The target is a profilin-A-like protein from Haliotis.

Target sequence: MSSSWENWATSCLTTGAAKQQASHHAGVFGLDGSVWGATDEVAREIPKDFFMTVSTIMSGGPGAGKLKIKDKSYITIRSDANLLIAKSGAGGMTVSKSKQTYVIGLYDDESVQPSNNCLAVTSICDALKDCGY

Starting antibody Fv, numbered sequentially along each chain: VH: DVQLQESGPSLVKPSQTLSLTCSVTGDSIIYKYWSWIRKFPGNRLEYMGFVLPFGDTFYNPSLKSRISITRDTSKNQYYLDLNSVTTEDTATYYCANGSLEYWGQGTLVTVSA VL: DIVLTQSPATLSVTPGNSVSLSCRASQSVRDNLHWYQQKSHESPRLLIKYATERLSGIPSRFSGSGSGTDFTLSINSVETEDFGMYFCQQPDPNLSTFGGGTKLEIK

Modelled complex:
């Protein structure tokens, strides 16, 4: 994938006219978990099987209410077929699903409000849906 | 329903900047991405570029040094600036939404001395 | 860049007959190919998304087929309002491109 996918991921880092911080790490992934673009190594190294767990949670599957990226465990707060919101202490994530991608934004601490994280990730995912992705 | 309307000059002199406005009604421009497309004489369409939610832009490499797409969310408008035009930039210019389902009517811009 | 080659450049047809318009991509676009109609003095109109998905309000005489690199727009029993230009488009968000178009005209 070209470097232009990294720009899509970078757009998840801030939100709103004031460019408020919305994610510390972000990425765009194919539905198979392949990396299309990432803002840094934290996002790039999200393992493929994490997205299998995301898919199970989004489908309402049993036993998949806890997510893990390396040493961080996340508790699912809200999910539906195309959206997952989860928390890990003061940090958290939003994952949004389009026809061909997962868009994910991670934040590490309270400097990011969860609502800004959700807004940034879902807005970028919706733009991908608008261009057919 | 979303409606788009282009406005701006119909005649621009060579070496000047072509500036167009797209006014959008029926949706907020903040949360979606918005495109500029042009059609040359002879019916060739060229995708010029787009602005993402919150202002980031992507440009056709053939135009990269000359094109700027900006927006004013308080007016719900986005803009095209094309610098240093030549007669080869004569075209009908369209604004459109991200899925290219909704297009403006188009505005013919002629570049002529 | 993904180049889309449309053929033929011009297609003359008597109303009531059926036609097929070709779009060939220089590399696979899977099913990410869309078809537009543009009549004189109008903006382009999206007909078909994702190679085969007809938009609501588009007459059933229009259909799309193909995947990968070879795509076809078919018009069964052409009507007088169908004459005009037809474009294919691939929507790669890094650079979207259009085909050169096919002019459908009355024989």

Every structure and effect described here comes from computational prediction and may differ from real binding.

## Heavy 50 and 58

What happens when heavy F50R and F58Y go into the starting design? The pair is predicted to stabilize the complex and becomes the parent.

Heavy R50 lies against the target's W8, as the phenylalanine did, while Y58 keeps target S4 but lets go of N7 and W8. Heavy D56 also loses its salt bridge to target K19. These contacts leave the gain unexplained.

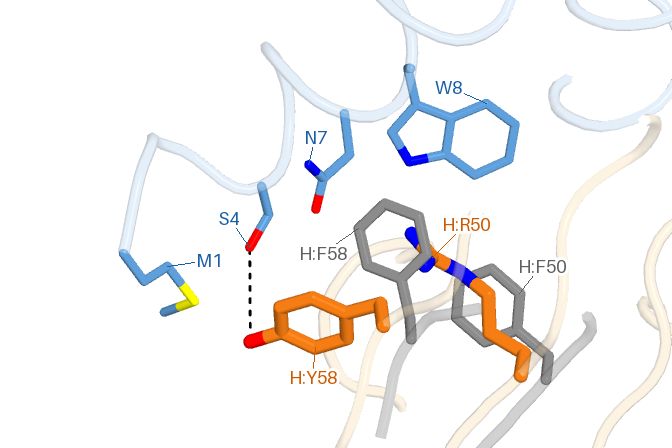
Heavy F50R and F58Y near target S4, N7 and W8, with old side chains in gray, new ones in orange and target residues in blue. In every panel, a dashed line is a polar contact in that particular model; the text follows the consensus of the predictions, so the two can differ.

## Heavy 50 and light 94

How does heavy R50F fare alongside light N94E? The predicted loss is large, and the model cannot place the antibody reliably.

In the parent, light N94 touches target S4 and hydrogen-bonds to W8. Since the starting design accommodates heavy F50, suspicion falls on the longer, charged glutamate, though it is not tested alone.

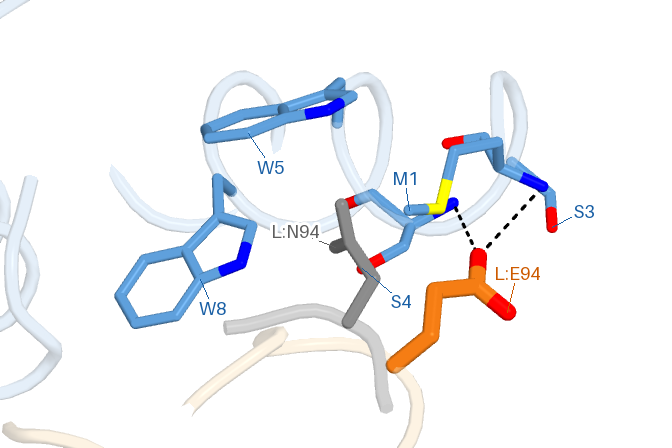
Light N94E beside target S4, W5 and W8.

## Heavy 54 and light 32

What about heavy F54V with light N32Q? This candidate is far inferior by the score, with no dependable binding geometry.

The parent's heavy F54 covers target T15, G16, A120 and S123, whereas light N32 only grazes the surface. Valine probably cannot span the ring's patch, but the glutamine may contribute too.

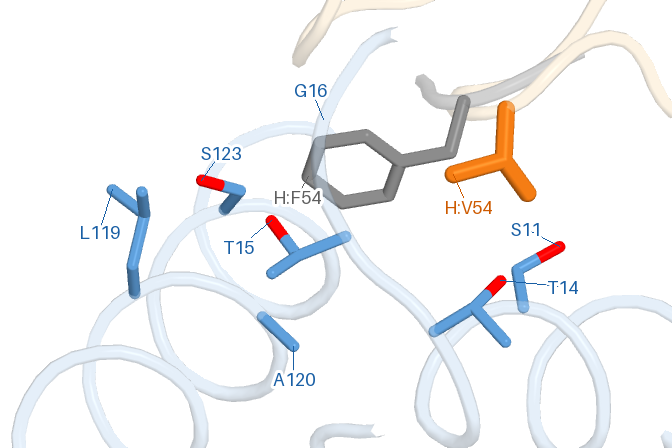
Heavy F54V among target T15, G16, A120 and S123.

## Heavy 53

What does heavy P53G do by itself? Predicted affinity falls steeply, and the antibody's position becomes uncertain.

The proline, in CDR-H2, rests against I124 and A127 on a target helix. Glycine removes that nonpolar surface and frees the backbone, so it likely costs both fit and loop rigidity.

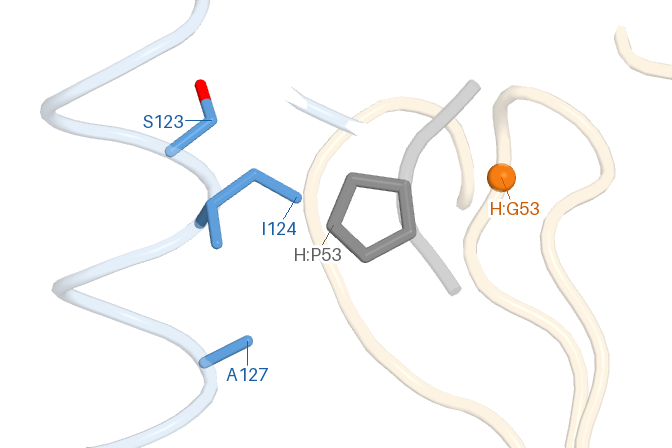
Heavy P53G laid onto the parent's pose, near target S123, I124 and A127.

## Light 91 and 93

What comes of light P91M and P93T in CDR-L3? Together they are predicted to destabilize the complex severely, leaving no trustworthy pose.

In the parent, light P91 meets target C131, and P93 nestles among target W5, W8, L128, C131 and Y133. Replacing both prolines may unsettle the loop that fits this hydrophobic pocket.

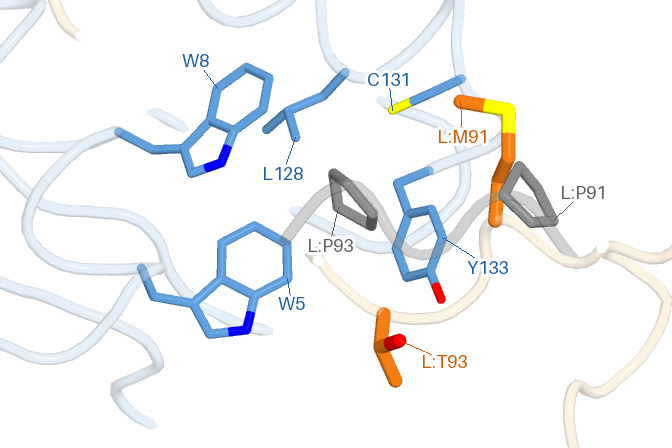
Light P91M and P93T laid onto the parent's pose, near target W5, W8, L128, C131 and Y133.

## Heavy 58 and light 92

Do heavy Y58F and light D92S make a difference? The score is essentially unchanged, so the parent stays.

Heavy 58 loosens its contact with target S4, and light 92 only brushes target Y133 in either form. Neither the hydroxyl nor the acid appears essential in this setting.

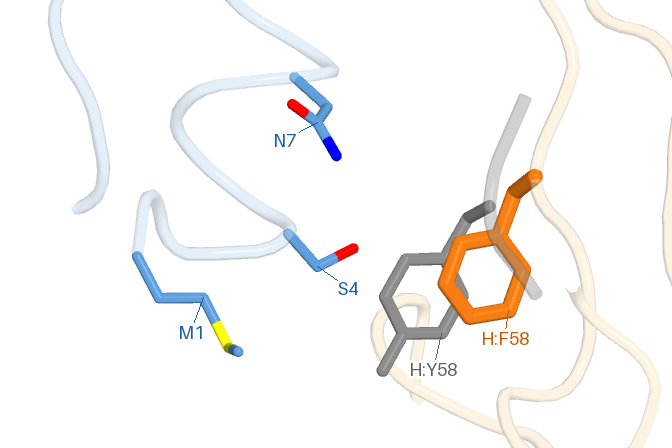
Heavy Y58F near target S4 and N7.

## Heavy 56 and 58

And if heavy Y58F is paired with heavy D56R? The modelled interface improves, and both mutations carry forward.

Heavy D56 hydrogen-bonds to target S11, whereas the longer arginine lies along T10 and S11. Heavy F58 settles against target N7 and W8, and light N32 gains a hydrogen bond to the backbone of target C131. The earlier neutral result involving Y58F points toward the arginine, without isolating it.

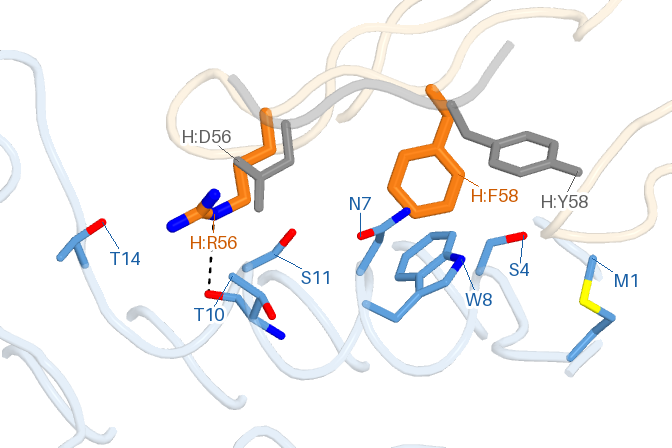
Heavy D56R and Y58F along target N7, W8, T10 and S11.

## Heavy 33

What is the effect of heavy Y33L in CDR-H1? It brings a large predicted gain and gives a new parent.

The tyrosine reaches target A127, D130 and C131, while leucine keeps only A127. A plausible reading is that the rigid ring crowds this helix and a slimmer aliphatic side chain sits more comfortably. Touching more residues need not mean fitting better.

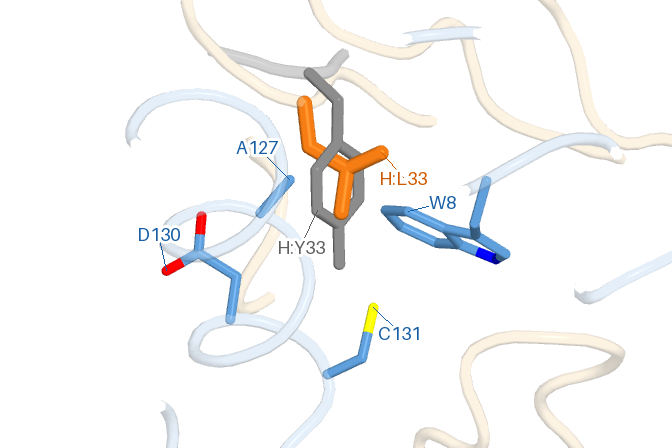
Heavy Y33L near target A127, D130 and C131.

## Heavy 31 and light 93

How do heavy Y31W and light P93Y perform? Predicted affinity decreases, and neither is kept.

Heavy W31 meets target L119, just as the tyrosine did. Light Y93 adds hydrogen bonds to target W5 and W8 but gives up L128 and C131. That trade may be unfavorable, or the bulkier tryptophan may be responsible.

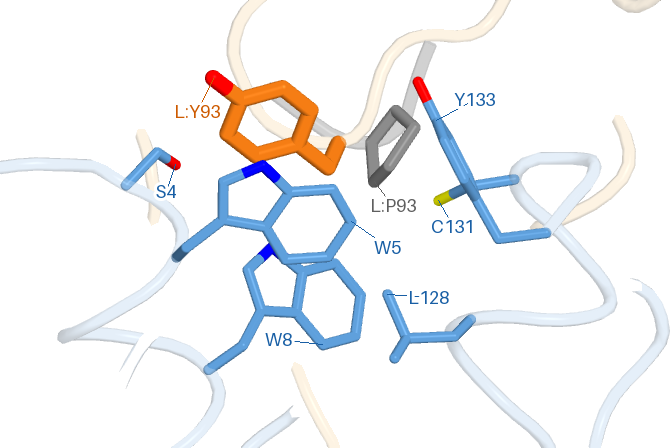
Light P93Y among target W5, W8, L128, C131 and Y133.

## Heavy 98 and light 93

What if light P93Y comes with heavy G98Q? The candidate scores about level with the parent, which is retained.

Light Y93 again misses target L128 and C131. In CDR-H3, where glycine hardly reaches the target, Q98 touches A127 and hydrogen-bonds to D130. The glutamine may offset a cost at light 93, or the tyrosine may be fairly harmless.

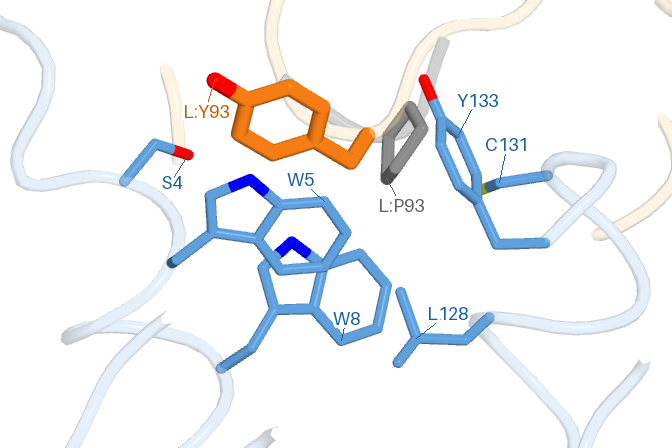
Light P93Y near target S4, W5, W8 and Y133.

## Heavy 33 and 58

Where do heavy L33M and F58W lead? Predicted affinity holds roughly steady, and the parent stands.

Methionine, another aliphatic side chain, keeps target A127 and extends to C131. Tryptophan loses the phenylalanine's hold on target S4, N7 and W8 and finds no lasting replacement. Either both mutations are tolerated or their effects cancel.

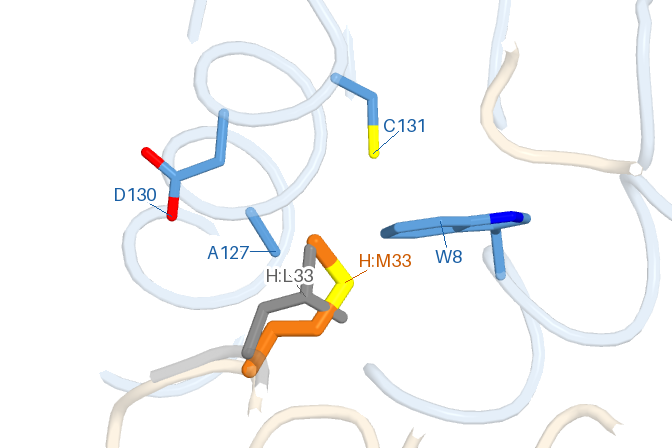
Heavy L33M near target A127 and C131.

## Heavy 52 and light 93

What follows from heavy L52K and light P93G? The modelled interface deteriorates sharply.

The lysine stays against target W8 and adds a hydrogen bond to N7. Glycine vacates the proline's pocket, leaving just a backbone hydrogen bond to target W8, and heavy F58 loses its contacts too. The empty pocket is a likely cause, though replacing leucine with a charged residue could also hurt.

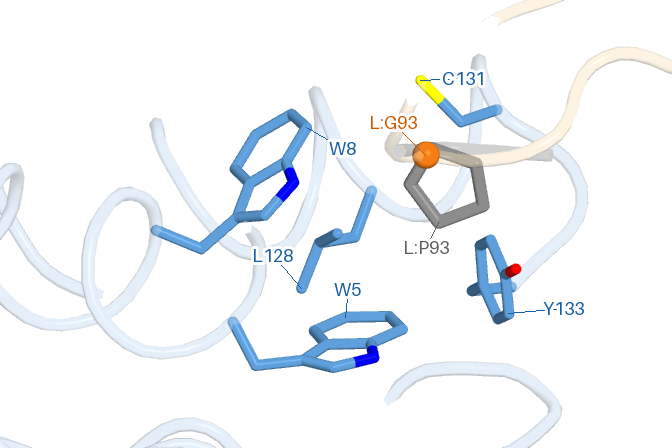
Light P93G beside target W5, W8, L128, C131 and Y133.

## Heavy 98

What does heavy G98V do alone? It is predicted to destabilize the complex and is dropped.

Valine reaches target D130, but heavy S99 loses that contact, and light D31 loses its salt bridge to target K99. Because glutamine appears here in a neutral candidate, the trouble may be valine's branching near the backbone, or its inability to hydrogen-bond with the aspartate.

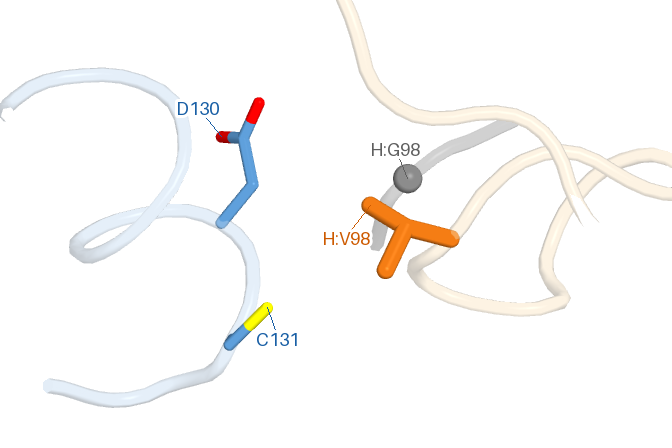
Heavy G98V beside target D130 and C131.

## Heavy 54 and light 93

How do heavy F54W and light P93T compare with the parent? They are far inferior by the score.

The tryptophan hydrogen-bonds to target T15 and S123 but leaves A120. The threonine hydrogen-bonds to target S4 but leaves L128 and C131. New polar bonds apparently fail to repay the lost nonpolar fit, although the two mutations cannot be judged separately.

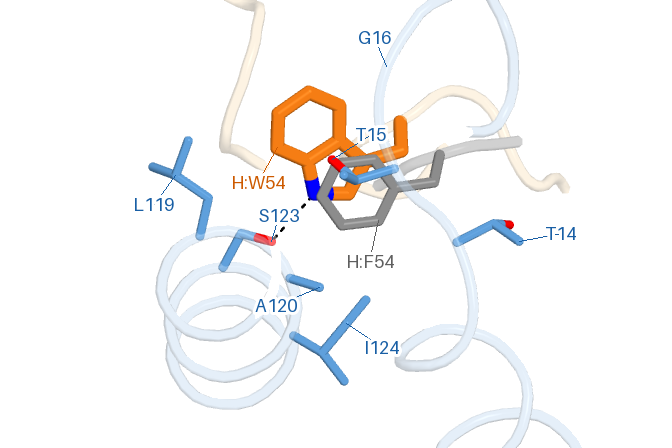
Heavy F54W among target T15, L119, A120 and S123.

## Heavy 58 and light 31

What changes with heavy F58N and light D31T? There is no clear predicted gain or loss, so neither is adopted.

Heavy N58 swaps the ring's contacts for a hydrogen bond to target W8. Light T31 forfeits the salt bridge to target K99, which suggests that this charge pair is dispensable.

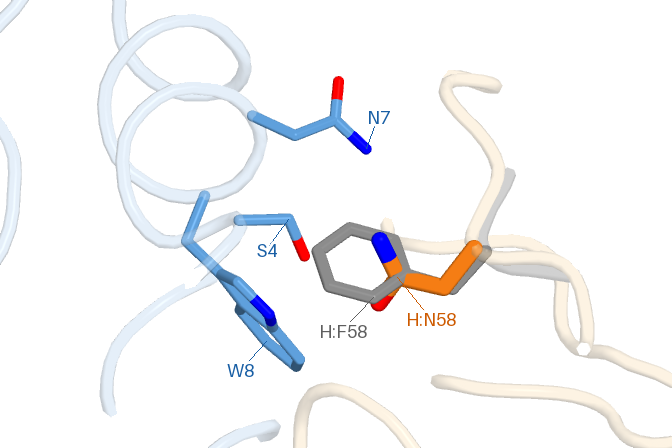
Heavy F58N near target S4, N7 and W8.

## Heavy 31 and 99

Do heavy Y31L and S99T matter? The modelled interface is about as good as before, and the parent remains.

Leucine takes over the tyrosine's contact with target L119, and threonine sits against target D130 as serine did. Both preserve the original contact, which may explain the tolerance.

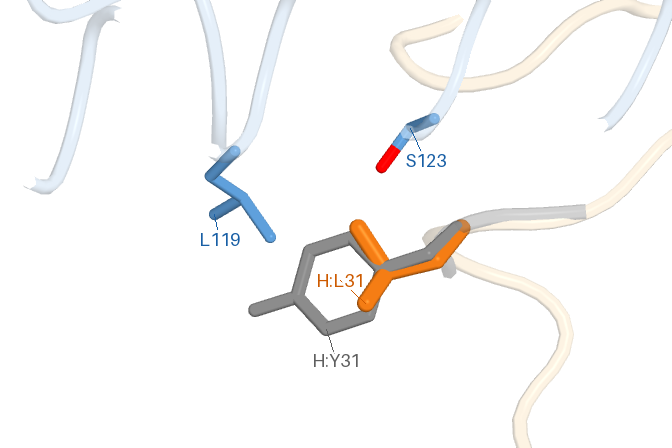
Heavy Y31L near target L119 and S123.

## Heavy 99

What happens with heavy S99D? The result is a predicted loss, and the mutation is left out.

The antibody shifts, and D99 meets target D130 through a hydrogen bond between their backbones. Heavy Y31, L52 and P53 lose target L119, W8 and S123, respectively. Repulsion between the aspartates could drive this movement, consistent with neutral serine and threonine being accommodated.

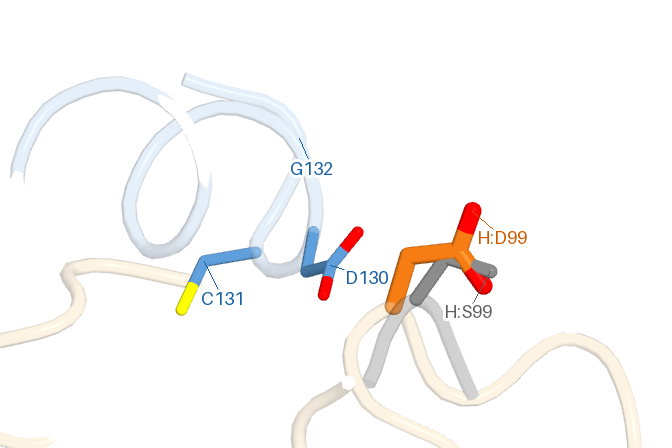
Heavy S99D near target D130, C131 and G132, with the old binder laid onto the new pose.

## What the target wants

The best design carries heavy Y33L, F50R and D56R, with heavy 58 back at phenylalanine and the light chain unchanged. It is far superior to the start by the score, with a confidently modelled interface.

Its sequence is: VH: DVQLQESGPSLVKPSQTLSLTCSVTGDSIIYKLWSWIRKFPGNRLEYMGRVLPFGRTFYNPSLKSRISITRDTSKNQYYLDLNSVTTEDTATYYCANGSLEYWGQGTLVTVSA VL: DIVLTQSPATLSVTPGNSVSLSCRASQSVRDNLHWYQQKSHESPRLLIKYATERLSGIPSRFSGSGSGTDFTLSINSVETEDFGMYFCQQPDPNLSTFGGGTKLEIK

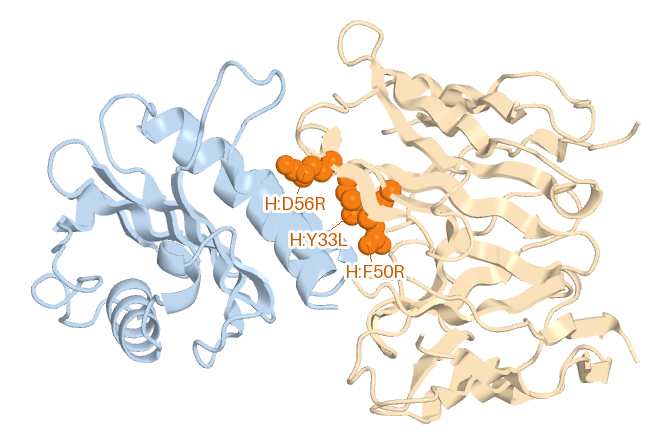
The whole final complex, with the target in pale blue, the binder in pale orange and side chains that differ from the start as orange spheres.

The predictions favor a snug, largely nonpolar fit to the target's helices. The clearest evidence is for leucine rather than tyrosine at heavy 33 and proline rather than glycine at heavy 53, both against target A127. Paired mutations also support keeping heavy F54 over target T15, L119, A120 and S123, heavy L52 against target W8, and light P91, P93 and N94 at the pocket around target W8 and C131.

Arginines at heavy 50 and 56 each arrive in an improved pair, though R50 has no clear target contact in the best design. Heavy 31 and 58 and light 31 and 92 appear more forgiving. Near target D130, the predictions disfavor valine at heavy 98 and an acid at heavy 99. More broadly, they discourage giving up well-fitted nonpolar contacts for extra hydrogen bonds.